# Fitting a minibinder to a MarR-type protein

The binder covers a mostly helical surface of an HTH marR-type domain-containing protein from Sphingobium, where aliphatic and aromatic side chains lie among polar and charged ones. It has 64 residues and meets this surface with two helices.

Target sequence: MSFIEKKGGSAPPAGSGSKARPIGEQDALVSAELLLTLVRARRQYLDDFLDGDGPFWISIGLFIDGENGTETSMERVIEFADESIETSRYILRRLIDRHVVQQYRTGDGDVAYRLSAPFAVQFSRYLIQQTPHIRNAHARLT

Starting binder: NMSPFLQELLEVLEAALEKMEEILEELREEKKEDPDSEEIKAWIRIVEQLIRYFRRMIRIMKSN

This is the structural model for those sequences.
């Protein structure tokens, strides 16, 4: 998760224990623990194929569209990546070359994209793990 | 038509996002009283990262 790596701070700083913590600081600790858990889960289930923000978010979008039965156009891939058209095309080509993503033609002859079956299985495991971590953190927040 | 699994994920993301936004508001108020605190600044950065992650995930899940 590149958001986590941009601004440092995977754990809260050592705080002074001499004053009672405000309620917000207690909840920030739970939030920091959640952030660490999400990062570790990504490493366990996703390897070098998804280095960087664009490949991860394209994979998220393609997975969700595949689960919803939606065919994904290049224009929609660019929206998922949130990068320039040229950068998004480059990222997508790399994903196809690595067999993470498949290009195909719809019944209407349009070009569309989906996750390869092996990678969709790996990515589903990652997403299945996220739900209980988020639920548990939410339950601990005040 | 969203699968039950994705619907459940969306529900926990939205609930957690709402609480994260409340926590961020509280941290920003605390920062006003102690604006040079590196501890409070670090907490704000962590919570902001989670908020950005949740918002983007929700946006993608709802974009169809």
């Amino acid at each position: 998760m590149s958001f986590i790596e941009k601004k440092g701070g995977s754990a809260p700083p050592a705080g002074s224990g001499s004053k009672a913590r405000p309620i917000g600081e207690q909840d920030a600790l739970v939030s920091a623990e959640l952030l660490l858990t999400l990062v570790r889960a990504r490493r366990q289930y996703l390897d070098d194929f998804l280095d960087g923000d664009g490949p991860f978010w394209i994979s998220i979008g393609l997975f969700i569209d595949g689960e919803n039965g939606t065919e994904t156009s290049m224009e929609r891939v660019i929206e998922f990546a949130d990068e320039s058209i040229e950068t998004s095309r480059y990222i997508l080509r790399r994903l196809i070359d690595r067999h993470v993503v498949q290009q195909y033609r719809t019944g209407d002859g349009d070009v569309a994209y989906r996750l390869s079956a092996p990678f969709a299985v790996q990515f589903s495991r990652y997403l299945i793990q996220q739900t209980p971590h988020i639920r548990n953190a939410h339950a601990r927040l005040t | 038509n969203m699968s039950p699994f994705l619907q459940e994920l969306l529900e926990v993301l939205e609930a957690a996002l709402e609480k994260m936004e409340e926590i961020l508001e509280e941290l920003r108020e605390e920062k006003k009283e102690d604006p040079d605190s590196e501890e409070i600044k670090a907490w704000i950065r962590i919570v902001e990262q989670l908020i950005r992650y949740f918002r983007r995930m929700i946006r993608i899940m709802k974009s169809n």

All structures and binding effects here are computed, not measured. Each mutant is built from and compared with the reference, the best design so far. Residues are the binder's unless marked as the target's.

## Valine in place of Ala16

Would this replacement be a predicted gain or loss for binding? Neither one. On helix 1, alanine touches target His138, and valine also reaches target Ile134. Neighbouring Leu13 loses its own contact with that isoleucine, so the changes may cancel. The starting design remains the reference.

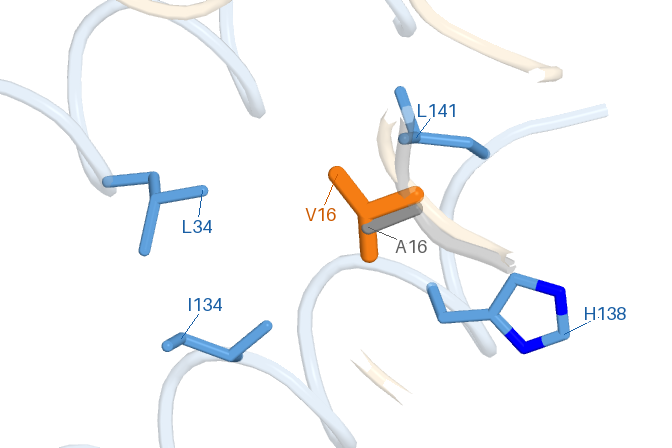
Valine (orange) in place of Ala16 (gray), with target Ile134 and His138 (blue). The close-ups each come from a single predicted structure, whose polar contacts are dashed; the description keeps to bonds found in a majority of the models.

## Isoleucine in place of Lys19

Is complex formation predicted to be favoured or disfavoured? Neither; it is about the same. This helix 1 position keeps target Leu141 and trades target His138 for Thr142, suggesting that its positive charge is dispensable.

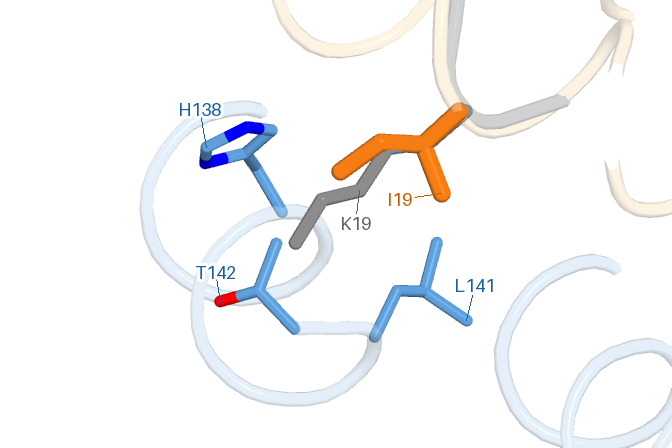
Isoleucine in place of Lys19, with target His138, Leu141 and Thr142.

## Serine in place of Glu26

Would you rate this positive, negative or null for predicted affinity? Null, most likely. Serine removes a negative charge on helix 1 near target Asp27 and only grazes target Ile23. The apparent repulsion seems to cost little.

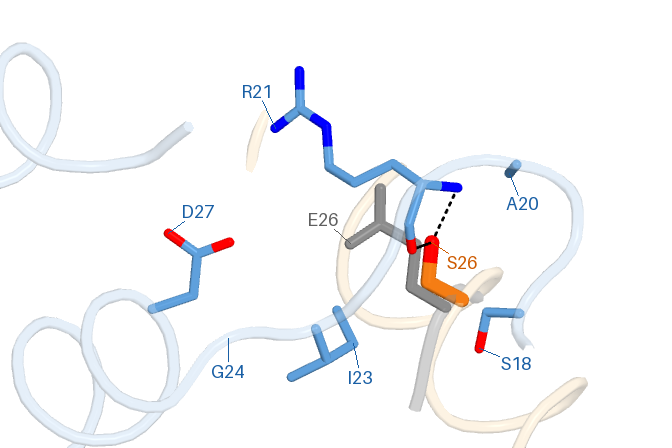
Serine in place of Glu26, with target Ile23 and Asp27.

## Lysine in place of Leu50

Is this mutant predicted to improve on the reference? No, it is a large step backward. Leucine on helix 2 nestles against target Ser31, Leu34 and Leu35. The mutant cannot be placed reliably on the target, plausibly because burying a charge against two leucines is costly.

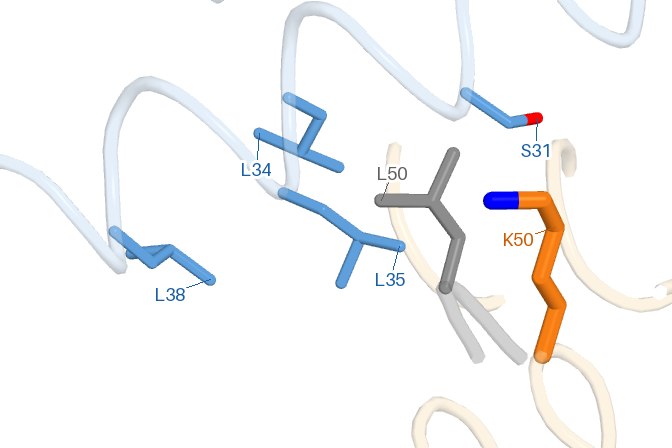
Lysine in place of Leu50, with target Ser31, Leu34 and Leu35.

## Aspartate in place of Ala16, leucine in place of Arg56, isoleucine in place of Met57

Do these push predicted affinity up or down? Far down. In the reference, Ala16 touches target His138, Arg56 hydrogen-bonds to the backbone of target Phe80 and Ala81, and both Arg56 and Met57 lie against target Trp57. The mutant has no dependable bound arrangement, and no single replacement can be blamed.

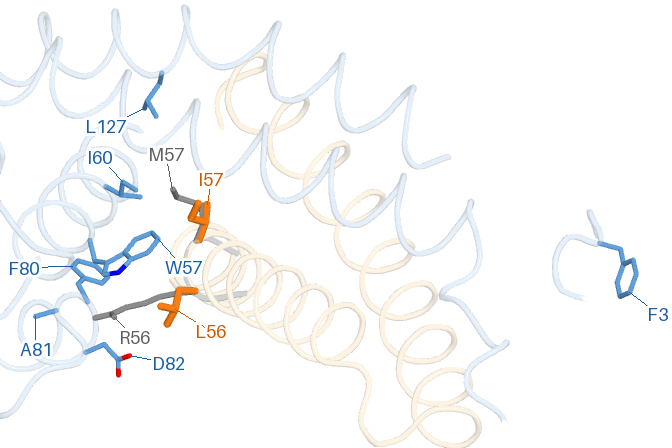
Leucine and isoleucine in place of Arg56 and Met57, with target Trp57, Phe80 and Ala81.

## Serine in place of Ala16, isoleucine in place of Glu26, arginine in place of Tyr53

Is this mutant predicted to strengthen or weaken binding? To weaken it greatly, leaving its placement uncertain. Tyr53 on helix 2 normally meets target Met1, Leu38, Phe56 and Trp57. A charge may suit that greasy patch poorly, though the two helix 1 replacements could contribute.

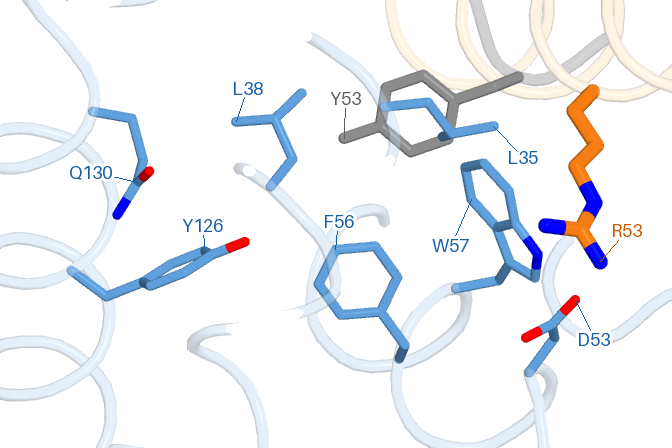
Arginine in place of Tyr53, with target Leu38, Phe56 and Trp57.

## Phenylalanine in place of Leu13, glutamine in place of Glu26, leucine in place of Val47

Should we expect a gain or a loss? Neither is predicted. Phenylalanine keeps leucine's contact with target Ile134, glutamine removes the charge near target Asp27, and position 47 leaves target Ala28 to brush target Ser31. The extra bulk seems to find little new surface.

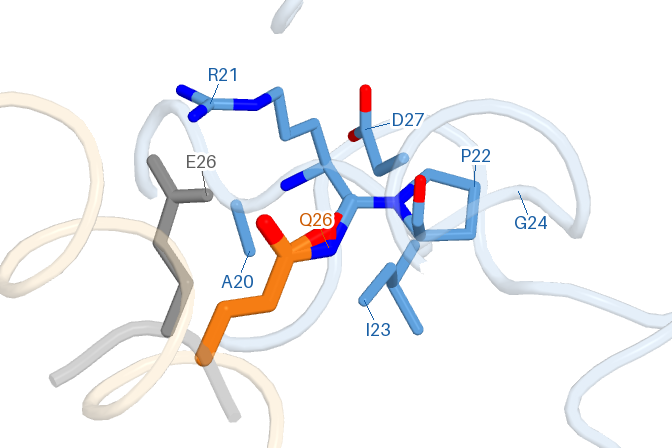
Glutamine in place of Glu26, with target Arg21, Ile23 and Asp27.

## Leucine in place of Met2

Is the modelled complex favoured or disfavoured? Favoured, and this mutant becomes the reference. In the opening loop, methionine skims target Asn68, while leucine also skims target Ile64. Nearby, Leu6 gains contact with target Phe63. The start of helix 1 may settle better, although such light contacts explain little.

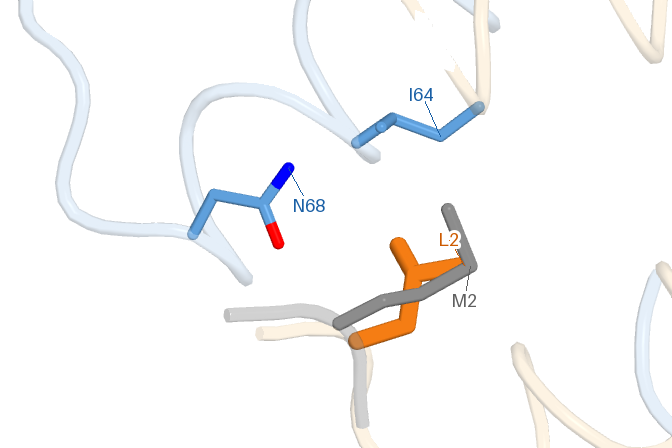
Leucine in place of Met2, with target Ile64 and Asn68.

## Phenylalanine in place of Met20

Is this positive, negative or null for computed affinity? Most likely null. Methionine on helix 1 scarcely reaches target Leu34 and Leu141, whereas the ring rests on both and on target Ser31. Phe54 loses target Leu34, however, so one ring may simply substitute for another.

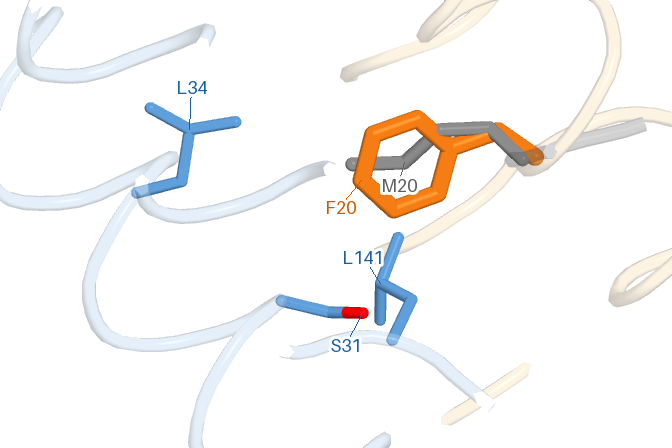
Phenylalanine in place of Met20, with target Ser31, Leu34 and Leu141.

## Serine in place of Lys19, lysine in place of Glu26, phenylalanine in place of Ile46

Is an improvement predicted? No, a large setback. The new contacts look attractive: Ser19 hydrogen-bonds to target His138, Lys26 forms a salt bridge with target Asp27, and Phe46 meets target Pro12, Ala32 and Leu35. Yet position 19 loses its hydrogen bond to the target Thr142 backbone, Gln49 loses target Leu35, and Tyr53 loses target Leu38. Helix 2 may sit less well, but the cause is not isolated.

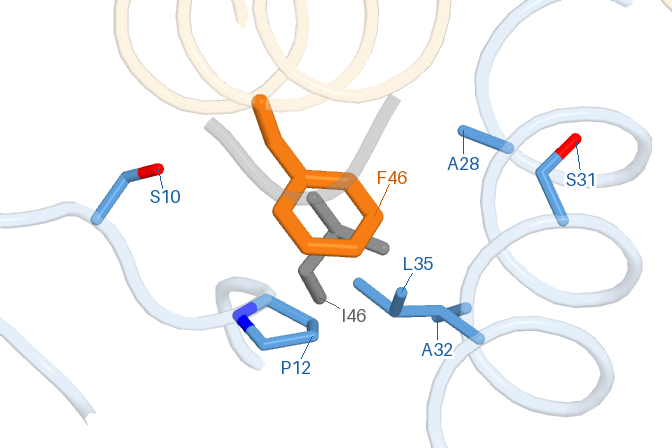
Phenylalanine in place of Ile46, with target Pro12, Ala32 and Leu35.

## Serine in place of Met20

Does expected affinity move up or down? Down. Serine gives up methionine's faint contacts with target Leu34 and Leu141, and Ala16 loses target His138. Since phenylalanine is tolerated, this position probably needs hydrophobic bulk, perhaps partly to support the binder's own fold.

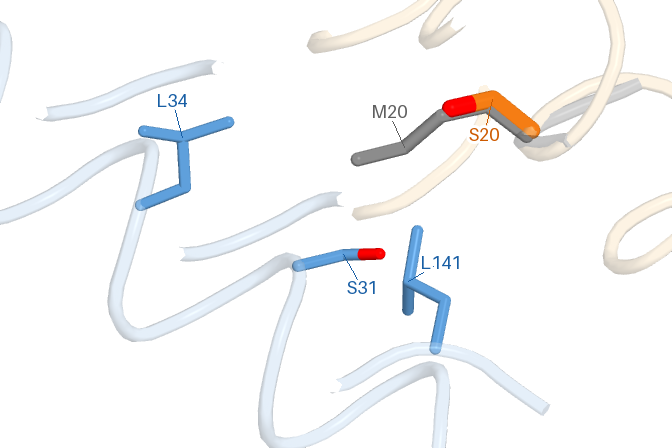
Serine in place of Met20, with target Leu34 and Leu141.

## Tyrosine in place of Leu50

Is predicted binding stronger or weaker? Much weaker. Tyrosine keeps target Leu34 but loses target Ser31 and Leu35. Together with the lysine mutant, this suggests a snug nonpolar site that resists longer side chains with polar tips.

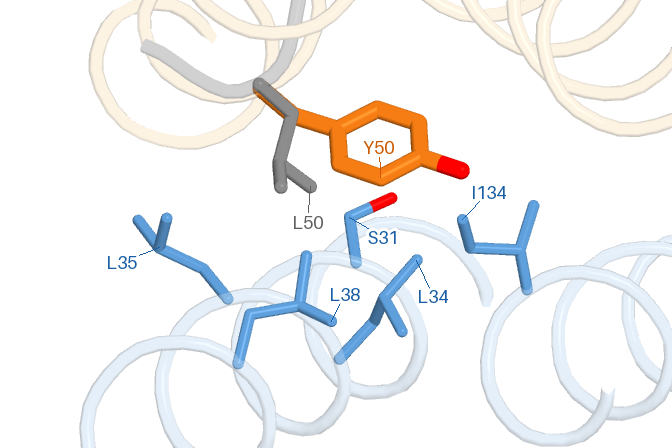
Tyrosine in place of Leu50, with target Ser31, Leu34 and Leu35.

## Methionine in place of Ile23, glycine in place of Glu39, histidine in place of Trp43

Would these be a gain or a loss for binding? A predicted gain, and all three enter the reference. Met23 keeps target Leu141 and exchanges target Asp27 for target Ile23, a better hydrophobic match that Leu27 also reaches. On helix 2, His43 keeps target Ala28, trades target Leu29 and Ala32 for Asp27, and hydrogen-bonds to target Ser31. Position 39 has no lasting contact before or after. The credit belongs to the set.

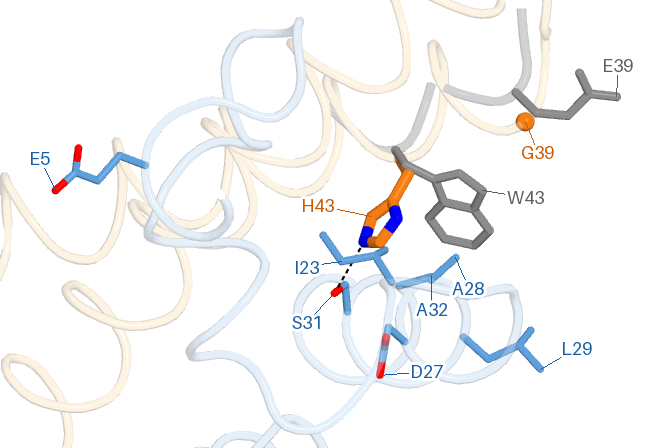
Histidine and glycine in place of Trp43 and Glu39, with target Asp27, Ala28 and Ser31.

## Asparagine in place of Ala15

Does this favour or disfavour the complex? Neither, by prediction. Both side chains rest against target His138 from helix 1, so there seems to be room for a modest polar group.

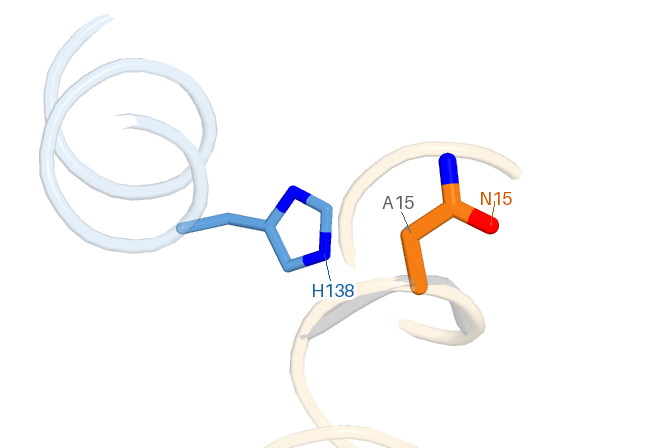
Asparagine in place of Ala15, with target His138.

## Glycine in place of Leu27, leucine in place of Arg56, tyrosine in place of Met57

How would you rate these for predicted affinity? Negative, most likely. Gly27 loses target Ile23, as do Met23 and Glu26. Leu56 stays against target Trp57, but its side chain cannot make arginine's hydrogen bonds to the target backbone. Tyr57 adds target Phe56. Either loss could matter, as could the larger ring; their effects cannot be separated.

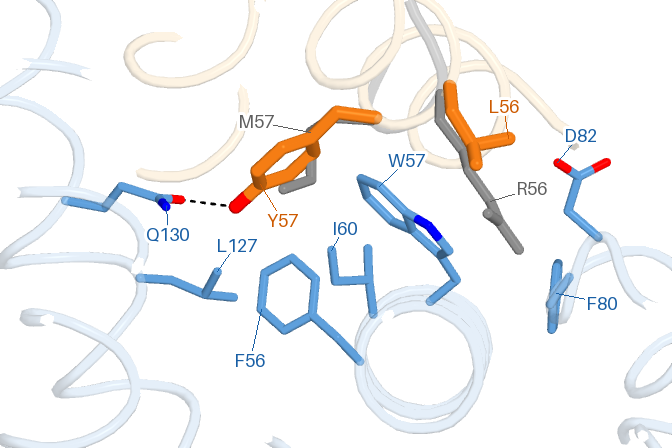
Tyrosine and leucine in place of Met57 and Arg56, with target Phe56, Trp57 and Phe80.

## Asparagine in place of Ser3, histidine in place of Glu8, valine in place of Ile46

Is this mutant predicted to surpass the reference? No, they are roughly equal. Asn3 in the opening loop gains a hydrogen bond to target Glu67, His8 turns a salt bridge with target Arg135 into a hydrogen bond, and Val46 loses target Ala32. Gains and losses may balance.

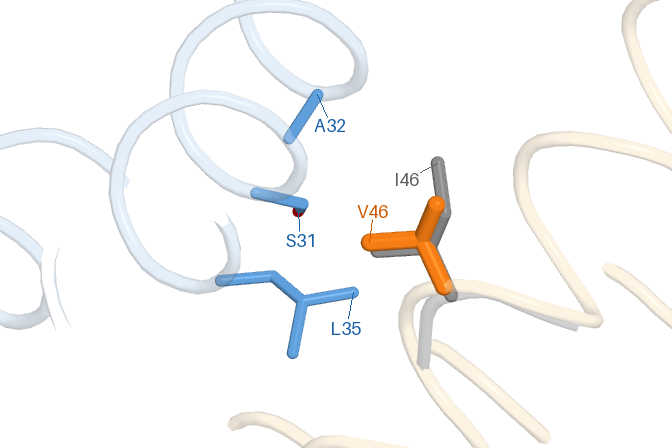
Valine in place of Ile46, with target Ser31, Ala32 and Leu35.

## Leucine in place of Met61

Does this push modelled affinity up or down? Neither direction, it seems. Near the end of helix 2, both side chains cover target Ile64, which apparently accepts either hydrophobic shape.

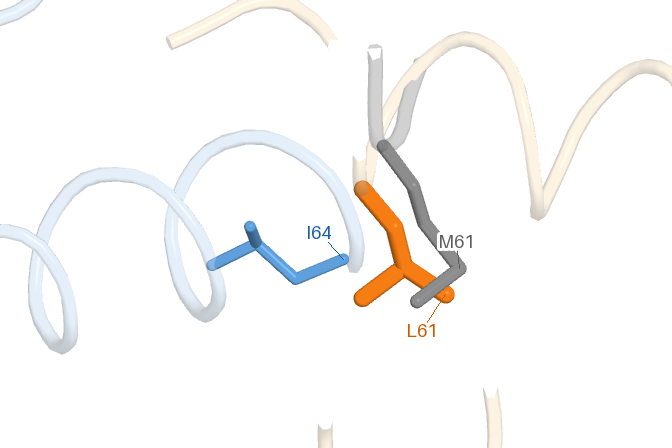
Leucine in place of Met61, with target Ile64.

## Glutamine in place of Glu26

Is this predicted to strengthen or weaken binding? Neither; it stays about the same. In the current reference, Glu26 forms a salt bridge with target Lys19. Glutamine instead hydrogen-bonds to the backbone of target Arg21 while keeping target Ile23, apparently an even exchange.

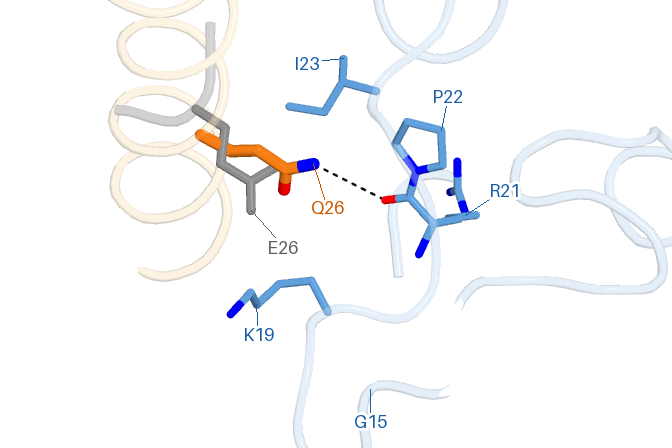
Glutamine in place of Glu26, with target Lys19, Arg21 and Ile23.

## What this target wants from a binder

The best design by prediction carries leucine in place of Met2, methionine in place of Ile23, glycine in place of Glu39 and histidine in place of Trp43.

Final binder: NLSPFLQELLEVLEAALEKMEEMLEELREEKKEDPDSEGIKAHIRIVEQLIRYFRRMIRIMKSN

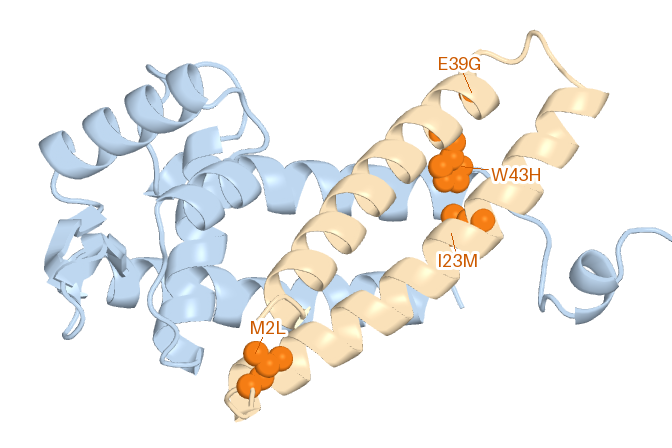
The final complex, with the target pale blue, the binder pale orange and side chains that differ from the start as orange spheres.

On helix 2, the predictions favour leucine at position 50, against target Leu34 and Leu35. The best model surrounds target Trp57 with aromatic Tyr53, hydrophobic Met57 and Ile60, and Arg56, which also bonds to the target backbone. His43 supplies a polar partner for target Ser31. Support for these residues, apart from Leu50, comes only from contacts and combined replacements.

Along helix 1, the predictions favour hydrophobic side chains: Phe5, Leu6 and Leu9 over target Phe63 and Leu127, Val12 and Leu13 over target Ile134, and Met23 and Leu27 over target Ile23. They also favour leucine at position 2 and nonpolar bulk at 20. Positions 15, 16, 19, 26 and 61 tolerate the single replacements tried.

For predicted binding, avoid lysine or tyrosine at 50 and serine at 20, and be wary of combinations that remove Tyr53 or Arg56, or that add peripheral polar bonds while losing packing along helix 2.